Client: The target is acyl carrier protein from Yersiniaceae: MTIEHSHFCWLLDELTQIRSYAGQAQCIDRQSRLIIDLHLDSLEMLELVSSVEKYSQQPLEDRIWMEWYRVQDVLDYLVEASTVPEIVS

The starting nanobody, numbered sequentially along its chain, is: QWQLVESGGGLVQAGGSLRLSCTASGFTGRILGMGWYRQTAGNEREWVAFIYKRLGPRYADSVKGRFTISRDNAKNTVYLQMNSLKPEDTAVYYCATTELEDGPLKKYWGQGTPVTVSS

Modelled complex:
Amino acid sequence: MTIEHSHFCWLLDELTQIRSYAGQAQCIDRQSRLIIDLHLDSLEMLELVSSVEKYSQQPLEDRIWMEWYRVQDVLDYLVEASTVPEIVS
Amino acid sequence: QWQLVESGGGLVQAGGSLRLSCTASGFTGRILGMGWYRQTAGNEREWVAFIYKRLGPRYADSVKGRFTISRDNAKNTVYLQMNSLKPEDTAVYYCATTELEDGPLKKYWGQGTPVTVSS
């Protein structure tokens, strides 16, 4: 299992949990748009941001997550963060 | 064929400044990040500073506040501005890239650029 795939599985599970009360189940893939396709509201976005910070153990600046458009953008962030050798818990 | 073209090293007095540059070309996968490691004789290469597409710049604690990494995306070139240099910054600086090709991460190295900081 590749490093990217492991992060993707985590992200899919997290997005599924955040969206658990949104009604209809959706297929989520890398191209899914966070707002347009997945309909994340402001609270759900903040929940996602919080989960990503905890998972990556990197501080997440507003200017970074405010540019996230698709699931792929979040996945790219996760992969990049995992390559930094000085990760602090 | 991929290339990493480095420039900017040399000899400088303590407290001085140098600017390194590195240009990537010929890579077929996605470059996730570019930056520098450095190495002194008898030691492993030390991660110094990288700039990533989504994560942004990251620095080793030993260089924070003194070194600044930046990227010109149009040219696939990164720059390391090294200010307030200390003798302990003396090393061979290696440009490096981390590339993702639908599988394992791959790391590529430049030839190395010597930097000497005299006291």

Consultant: Every structure and outcome here reflects how a prediction model sees the interface, and none is a laboratory measurement.

Client: The first round is L32->M, in the binder's CDR1. How does it fare?

Consultant: It is level with the start by the score. L32 only grazes the target's V79 and E80, whereas methionine rests against both and reaches D76. The added contact brings no clear benefit, so leucine stays.

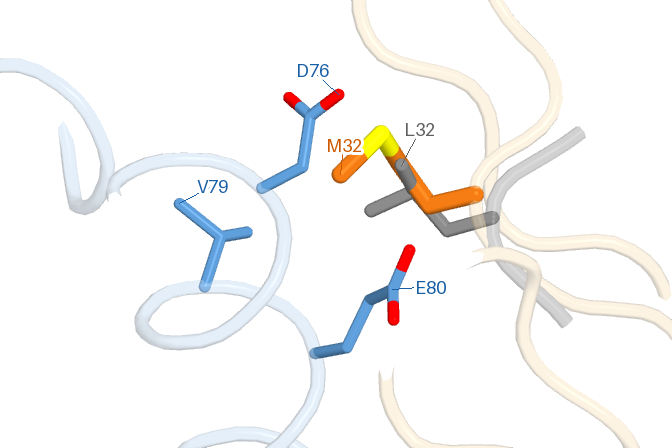
L32->M, with the old side chain in gray, the new one in orange, and target residues D76, V79 and E80 in blue. Here and below, any dashes link polar atoms that lie close in one sampled model; some don't hold up in repeat predictions, and the text doesn't count them.

Client: What about R54->W, in CDR2?

Consultant: That is predicted to strengthen binding, and it becomes the best design so far. Arginine lies against the target's D73, D76, Y77 and E80, with a salt bridge to D73. Tryptophan gives up the bridge but keeps those neighbours and the hydrogen bond from its backbone to E80. It also reaches I64, E67 and W68 and hydrogen bonds to the backbone of D73. Elsewhere, the binder's L32, K53 and P104 pick up contacts. The broad indole ring probably repays the lost charge pair by covering more surface.

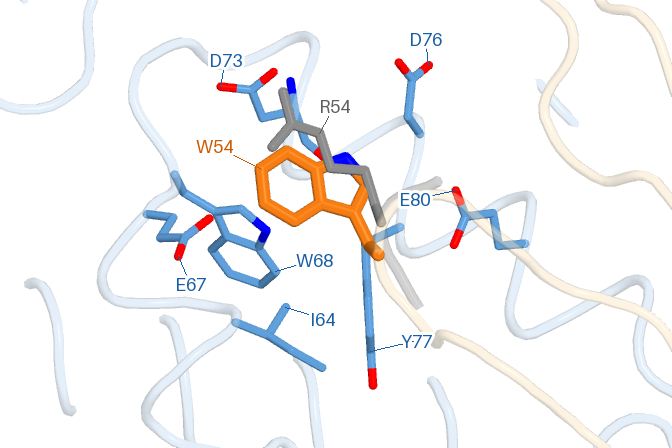
R54->W among target residues I64, E67, W68, D73, D76, Y77 and E80.

Client: And K53->Y, next door?

Consultant: It is far inferior by the score, so lysine stays. K53 hydrogen bonds to the target's E80 through its backbone, and with tyrosine the binder can no longer be placed reliably. A backbone contact doesn't explain such sensitivity, though a bulky ring might disturb the loop.

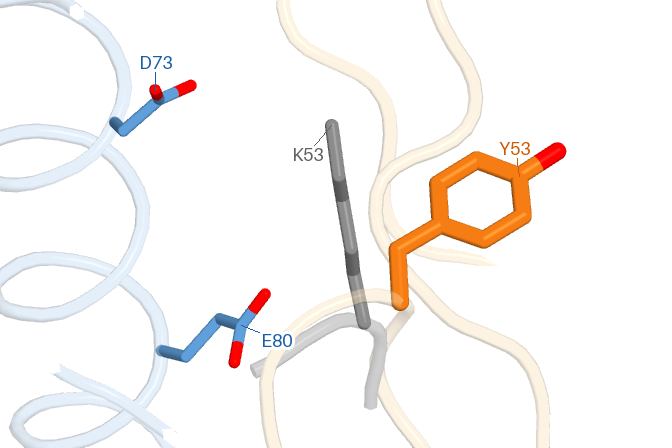
K53->Y, laid onto the earlier design's pose, with target residues D73 and E80.

Client: How does Y52->V do, also in CDR2?

Consultant: Predicted binding is about unchanged, and tyrosine is kept. Valine touches the same target residues, E80 and V84, but the binder shifts. Among other changes, its framework W47 trades the target's P85 for V88, and its F50 meets I87. The gains and losses may simply cancel.

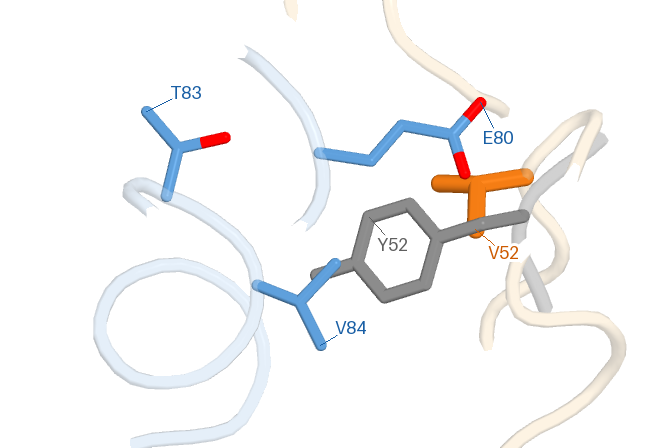
Y52->V beside target residues E80, T83 and V84.

Client: What happens with W54->N?

Consultant: This substitution is predicted to weaken binding greatly, and tryptophan remains. W54 spans the target from I64 and W68 across to Y77 and E80, while the asparagine variant has no trustworthy bound arrangement. A small polar amide presumably cannot cover that surface.

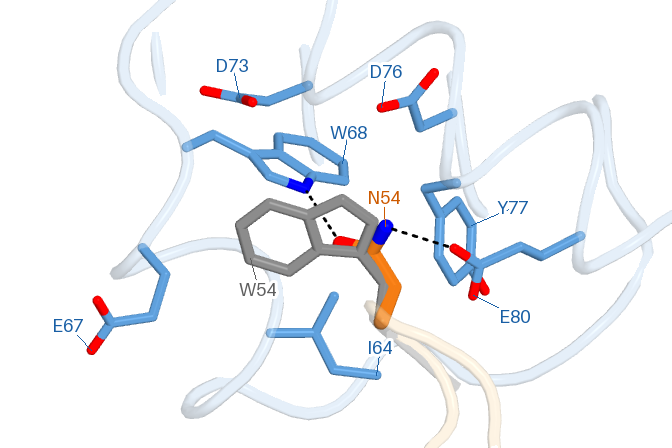
W54->N with target residues I64, E67, W68, D73, D76, Y77 and E80.

Client: Back in CDR1, what does L32->D do?

Consultant: By the score it is far inferior, and it is dropped. In the best design so far, leucine leans on the target's D76 and V79. With aspartate, the binder's position becomes uncertain. A likely cause is the negative charge brought beside a nonpolar valine and the acidic D76 and E80.

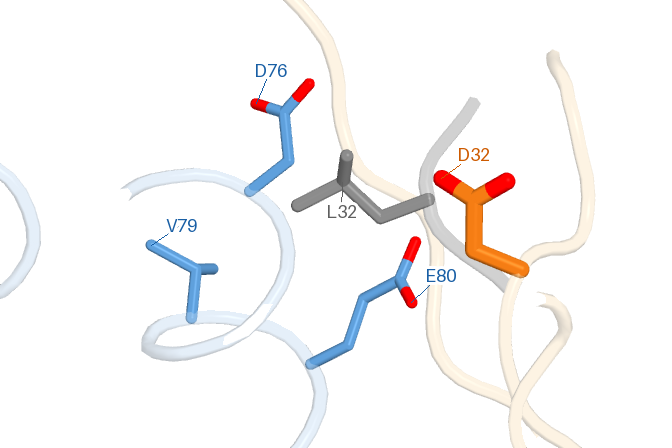
L32->D near target residues D76, V79 and E80.

Client: And L55->K, in CDR2?

Consultant: Binding is predicted to weaken sharply, so leucine stays. L55 nestles against the target's Y77, E80 and A81, and its backbone bonds to E80. Lysine leaves no dependable pose to inspect. Despite the nearby acid, this spot seems to call for a nonpolar side chain against the tyrosine ring and alanine methyl.

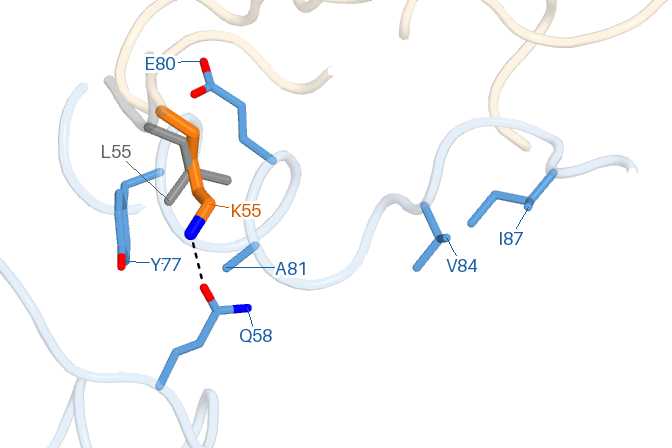
L55->K with target residues Q58, Y77, E80, A81, V84 and I87.

Client: The next round is L32->V. What is the result?

Consultant: Valine is superior by the score and joins W54 in the best design so far. Contact moves from the target's D76 and V79 to V79 and E80. The binder's P104 leaves the target's T2, and its R30 comes near the target's own R30, a like charge. Given that methionine makes little difference and aspartate does badly, I infer that a compact, nonpolar side chain fits best against this helix.

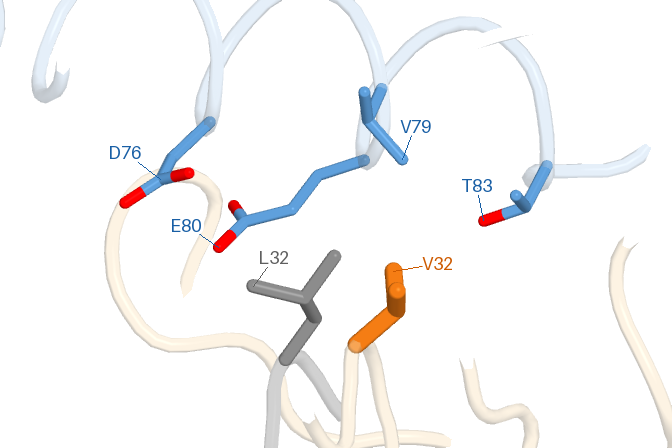
L32->V beside target residues D76, V79, E80 and T83.

Client: What about P104->D, in CDR3?

Consultant: It is predicted to strengthen binding and is carried forward. Proline has no lasting contact here, while aspartate touches the target's T2 and hydrogen bonds to the backbone of I3. The backbone of the binder's G103 now bonds to T2 and to the backbones of I3 and E4, and the two R30 residues move apart. The start of a helix exposes backbone NH groups, so supplying an acceptor, and perhaps removing proline's constraint, may let the loop settle there.

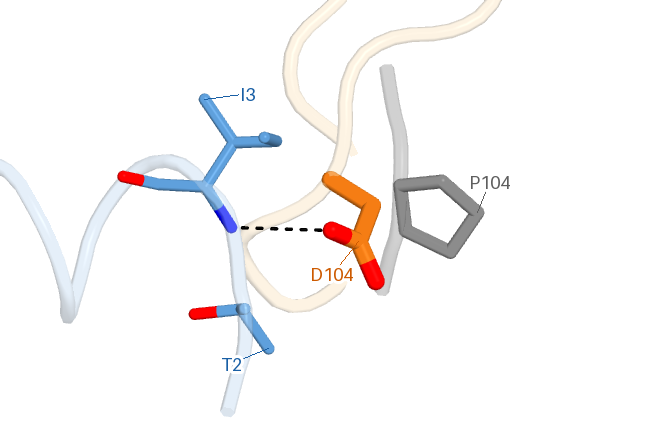
P104->D with target residues T2 and I3.

Client: And D104->N at that same position?

Consultant: The two are comparable by the score, so aspartate stays. Asparagine preserves both the contact with the target's T2 and the bond to the I3 backbone. That suggests the negative charge is dispensable as long as the side chain can accept a hydrogen bond.

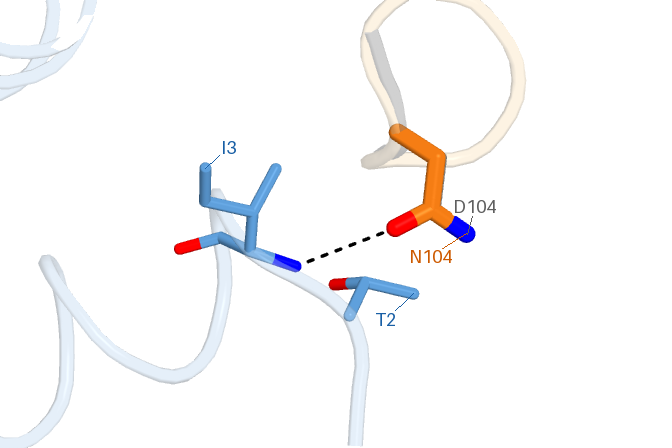
D104->N with target residues T2 and I3.

Client: How does L55->Y compare, in CDR2?

Consultant: It is far inferior by the score and is set aside. Like leucine, tyrosine touches the target's Y77 and A81, and it adds contact with V84 and hydrogen bonds to Q58, Y77 and R63. However, it stops packing against E80, the binder's W47 loses V84, and its Y52 loses a hydrogen bond to T83. The larger ring may displace its neighbours, although the contacts only partly explain so large a drop.

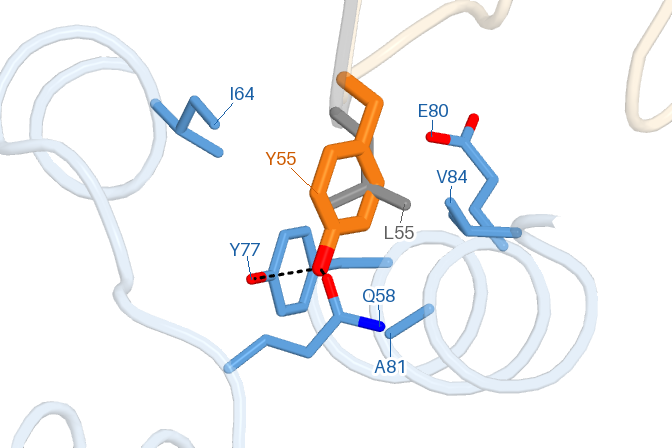
L55->Y among target residues Q58, I64, Y77, E80, A81 and V84.

Client: What does R30->K do in the binder's CDR1?

Consultant: It leaves predicted binding much the same, and arginine is retained. Arginine both rests on the target's D76 and forms a salt bridge with it. Lysine keeps only the bridge, so the extra packing appears to matter little.

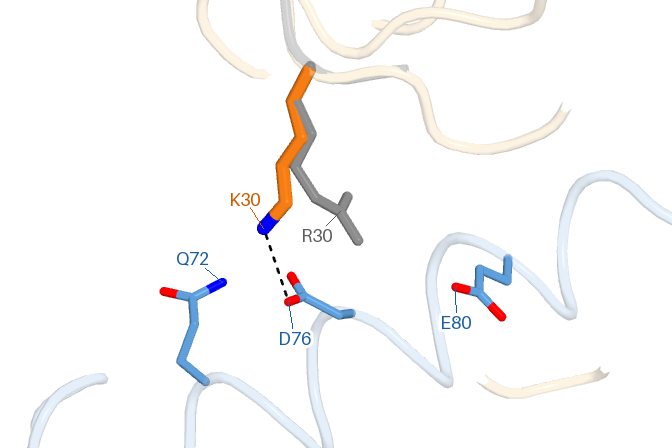
R30->K near target residues Q72, D76 and E80.

Client: And L55->I?

Consultant: That is roughly a tie by the score, so leucine stays. Isoleucine covers the same target residues, Y77, E80 and A81, and adds a bond from its backbone to R63, while the binder's W47 loses V84. Set beside lysine and tyrosine, this points to a preference for a medium-sized aliphatic side chain, with some freedom in branching.

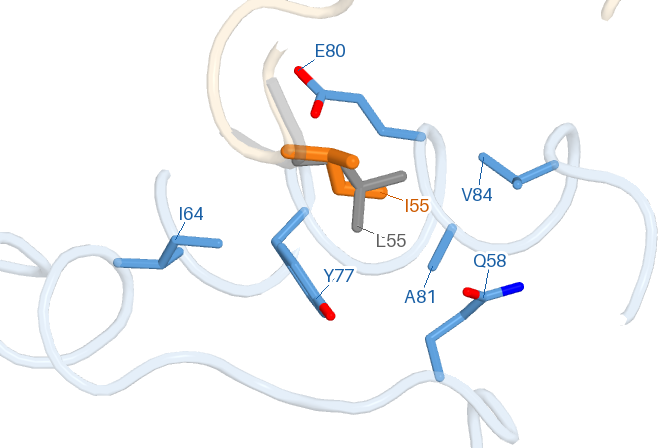
L55->I among target residues Q58, I64, Y77, E80, A81 and V84.

Client: What comes of W54->Y?

Consultant: Tyrosine is predicted to weaken binding and is not adopted. It holds on to the target's I64, D76, Y77 and E80 and gains a backbone bond to R63, but loses E67, W68 and D73. The binder's V32, W47 and Y52 also give up contacts, with L100 taking over the target's V79 from V32. The smaller ring seems to do part of tryptophan's job, which fits a milder loss than with asparagine.

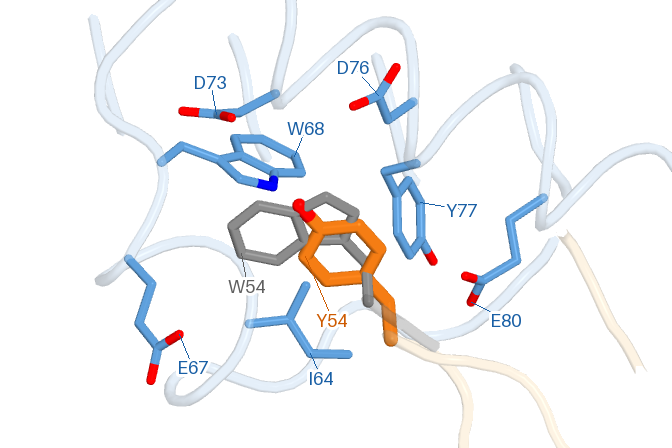
W54->Y with target residues I64, E67, W68, D73, D76, Y77 and E80.

Client: How about R30->V in the binder?

Consultant: There is no clear difference by the score, and arginine remains. Valine makes no persistent contact, so both the packing and the salt bridge with the target's D76 disappear. Apparently that charge pair contributes little, perhaps because water competes well for both partners.

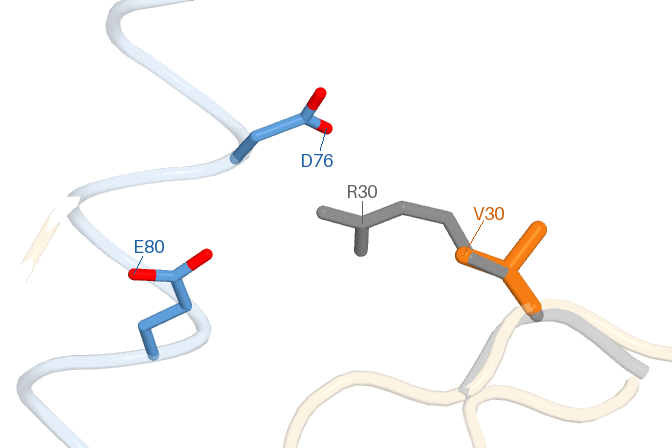
R30->V near target residues D76 and E80.

Client: In CDR3, what does G103->N do?

Consultant: It is inferior by the score, so glycine stays. Asparagine touches the target's T2 and keeps the backbone bond to it, but glycine's bonds to the I3 and E4 backbones are gone. The binder's D104 also loses its bond to I3, and the R30 residues of the two chains draw close. Glycine may permit a loop shape or close approach that a side chain hinders.

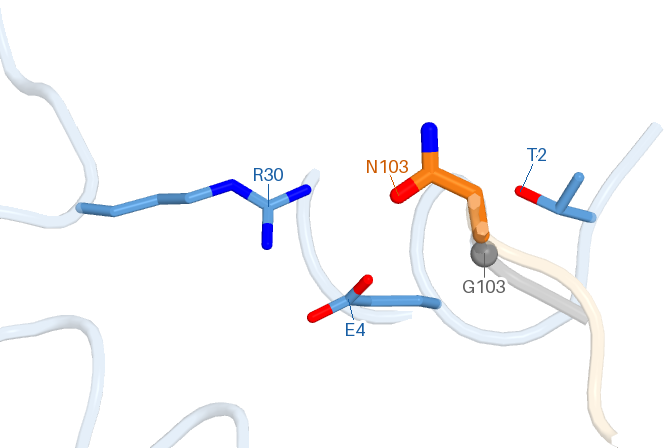
G103->N with target residues T2, E4 and R30.

Client: And G103->D?

Consultant: This too is predicted to weaken binding, and glycine is kept. Aspartate touches the target's T2 but retains only the backbone bond to I3, and it puts a negative charge near E4. The binder's D104 loses its hold on T2 and I3, and the two R30 residues again approach. Repulsion may contribute, but since neutral asparagine also suffers, losing glycine is the likelier shared cause.

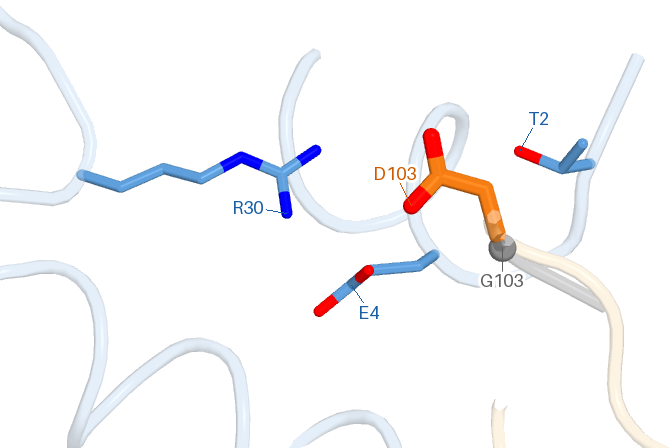
G103->D with target residues T2, E4 and R30.

Client: Which design comes out best overall?

Consultant: The one carrying R54->W, L32->V and P104->D. It is far superior to the start by the score, and its interface is predicted with confidence. Its sequence is: QWQLVESGGGLVQAGGSLRLSCTASGFTGRIVGMGWYRQTAGNEREWVAFIYKWLGPRYADSVKGRFTISRDNAKNTVYLQMNSLKPEDTAVYYCATTELEDGDLKKYWGQGTPVTVSS

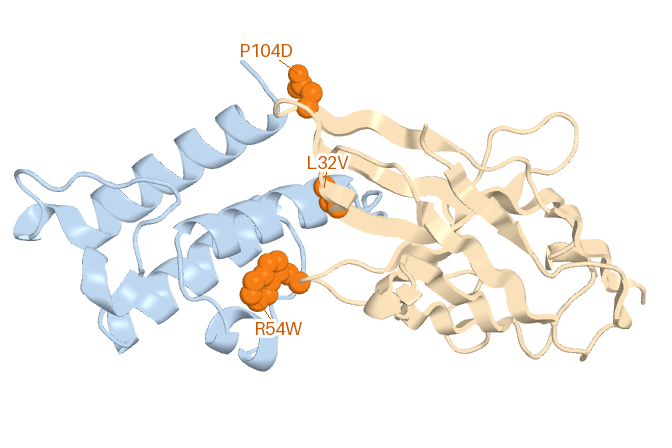
The whole final complex, with the target in pale blue, the binder in pale orange, and side chains that differ from the start as orange spheres.

Client: So what does this target want from a binder?

Consultant: The predictions favor well-fitted nonpolar side chains against the target helix running from D73 to T83, acidic though it is. In CDR2, that means tryptophan at 54, reaching across to the target's I64, E67 and W68, and leucine or isoleucine at 55, against Y77 and A81. In CDR1, it means a compact valine at 32, against the target's V79 and E80.

They also favor hydrogen bonds from CDR3 to the target's T2, I3 and E4, with glycine at 103 and an acceptor such as aspartate or asparagine at 104. The binder's W47, L100 and L105 add packing, but no round tests them. Its position 30 tolerates lysine or valine, and 52 accepts valine with a shift in pose.

The predictions argue against aspartate at binder position 32, tyrosine in place of K53, a smaller or more polar residue at 54, lysine or a bulky ring at 55, and replacing G103. On this target, they reward size and fit more consistently than salt bridges or extra contacts.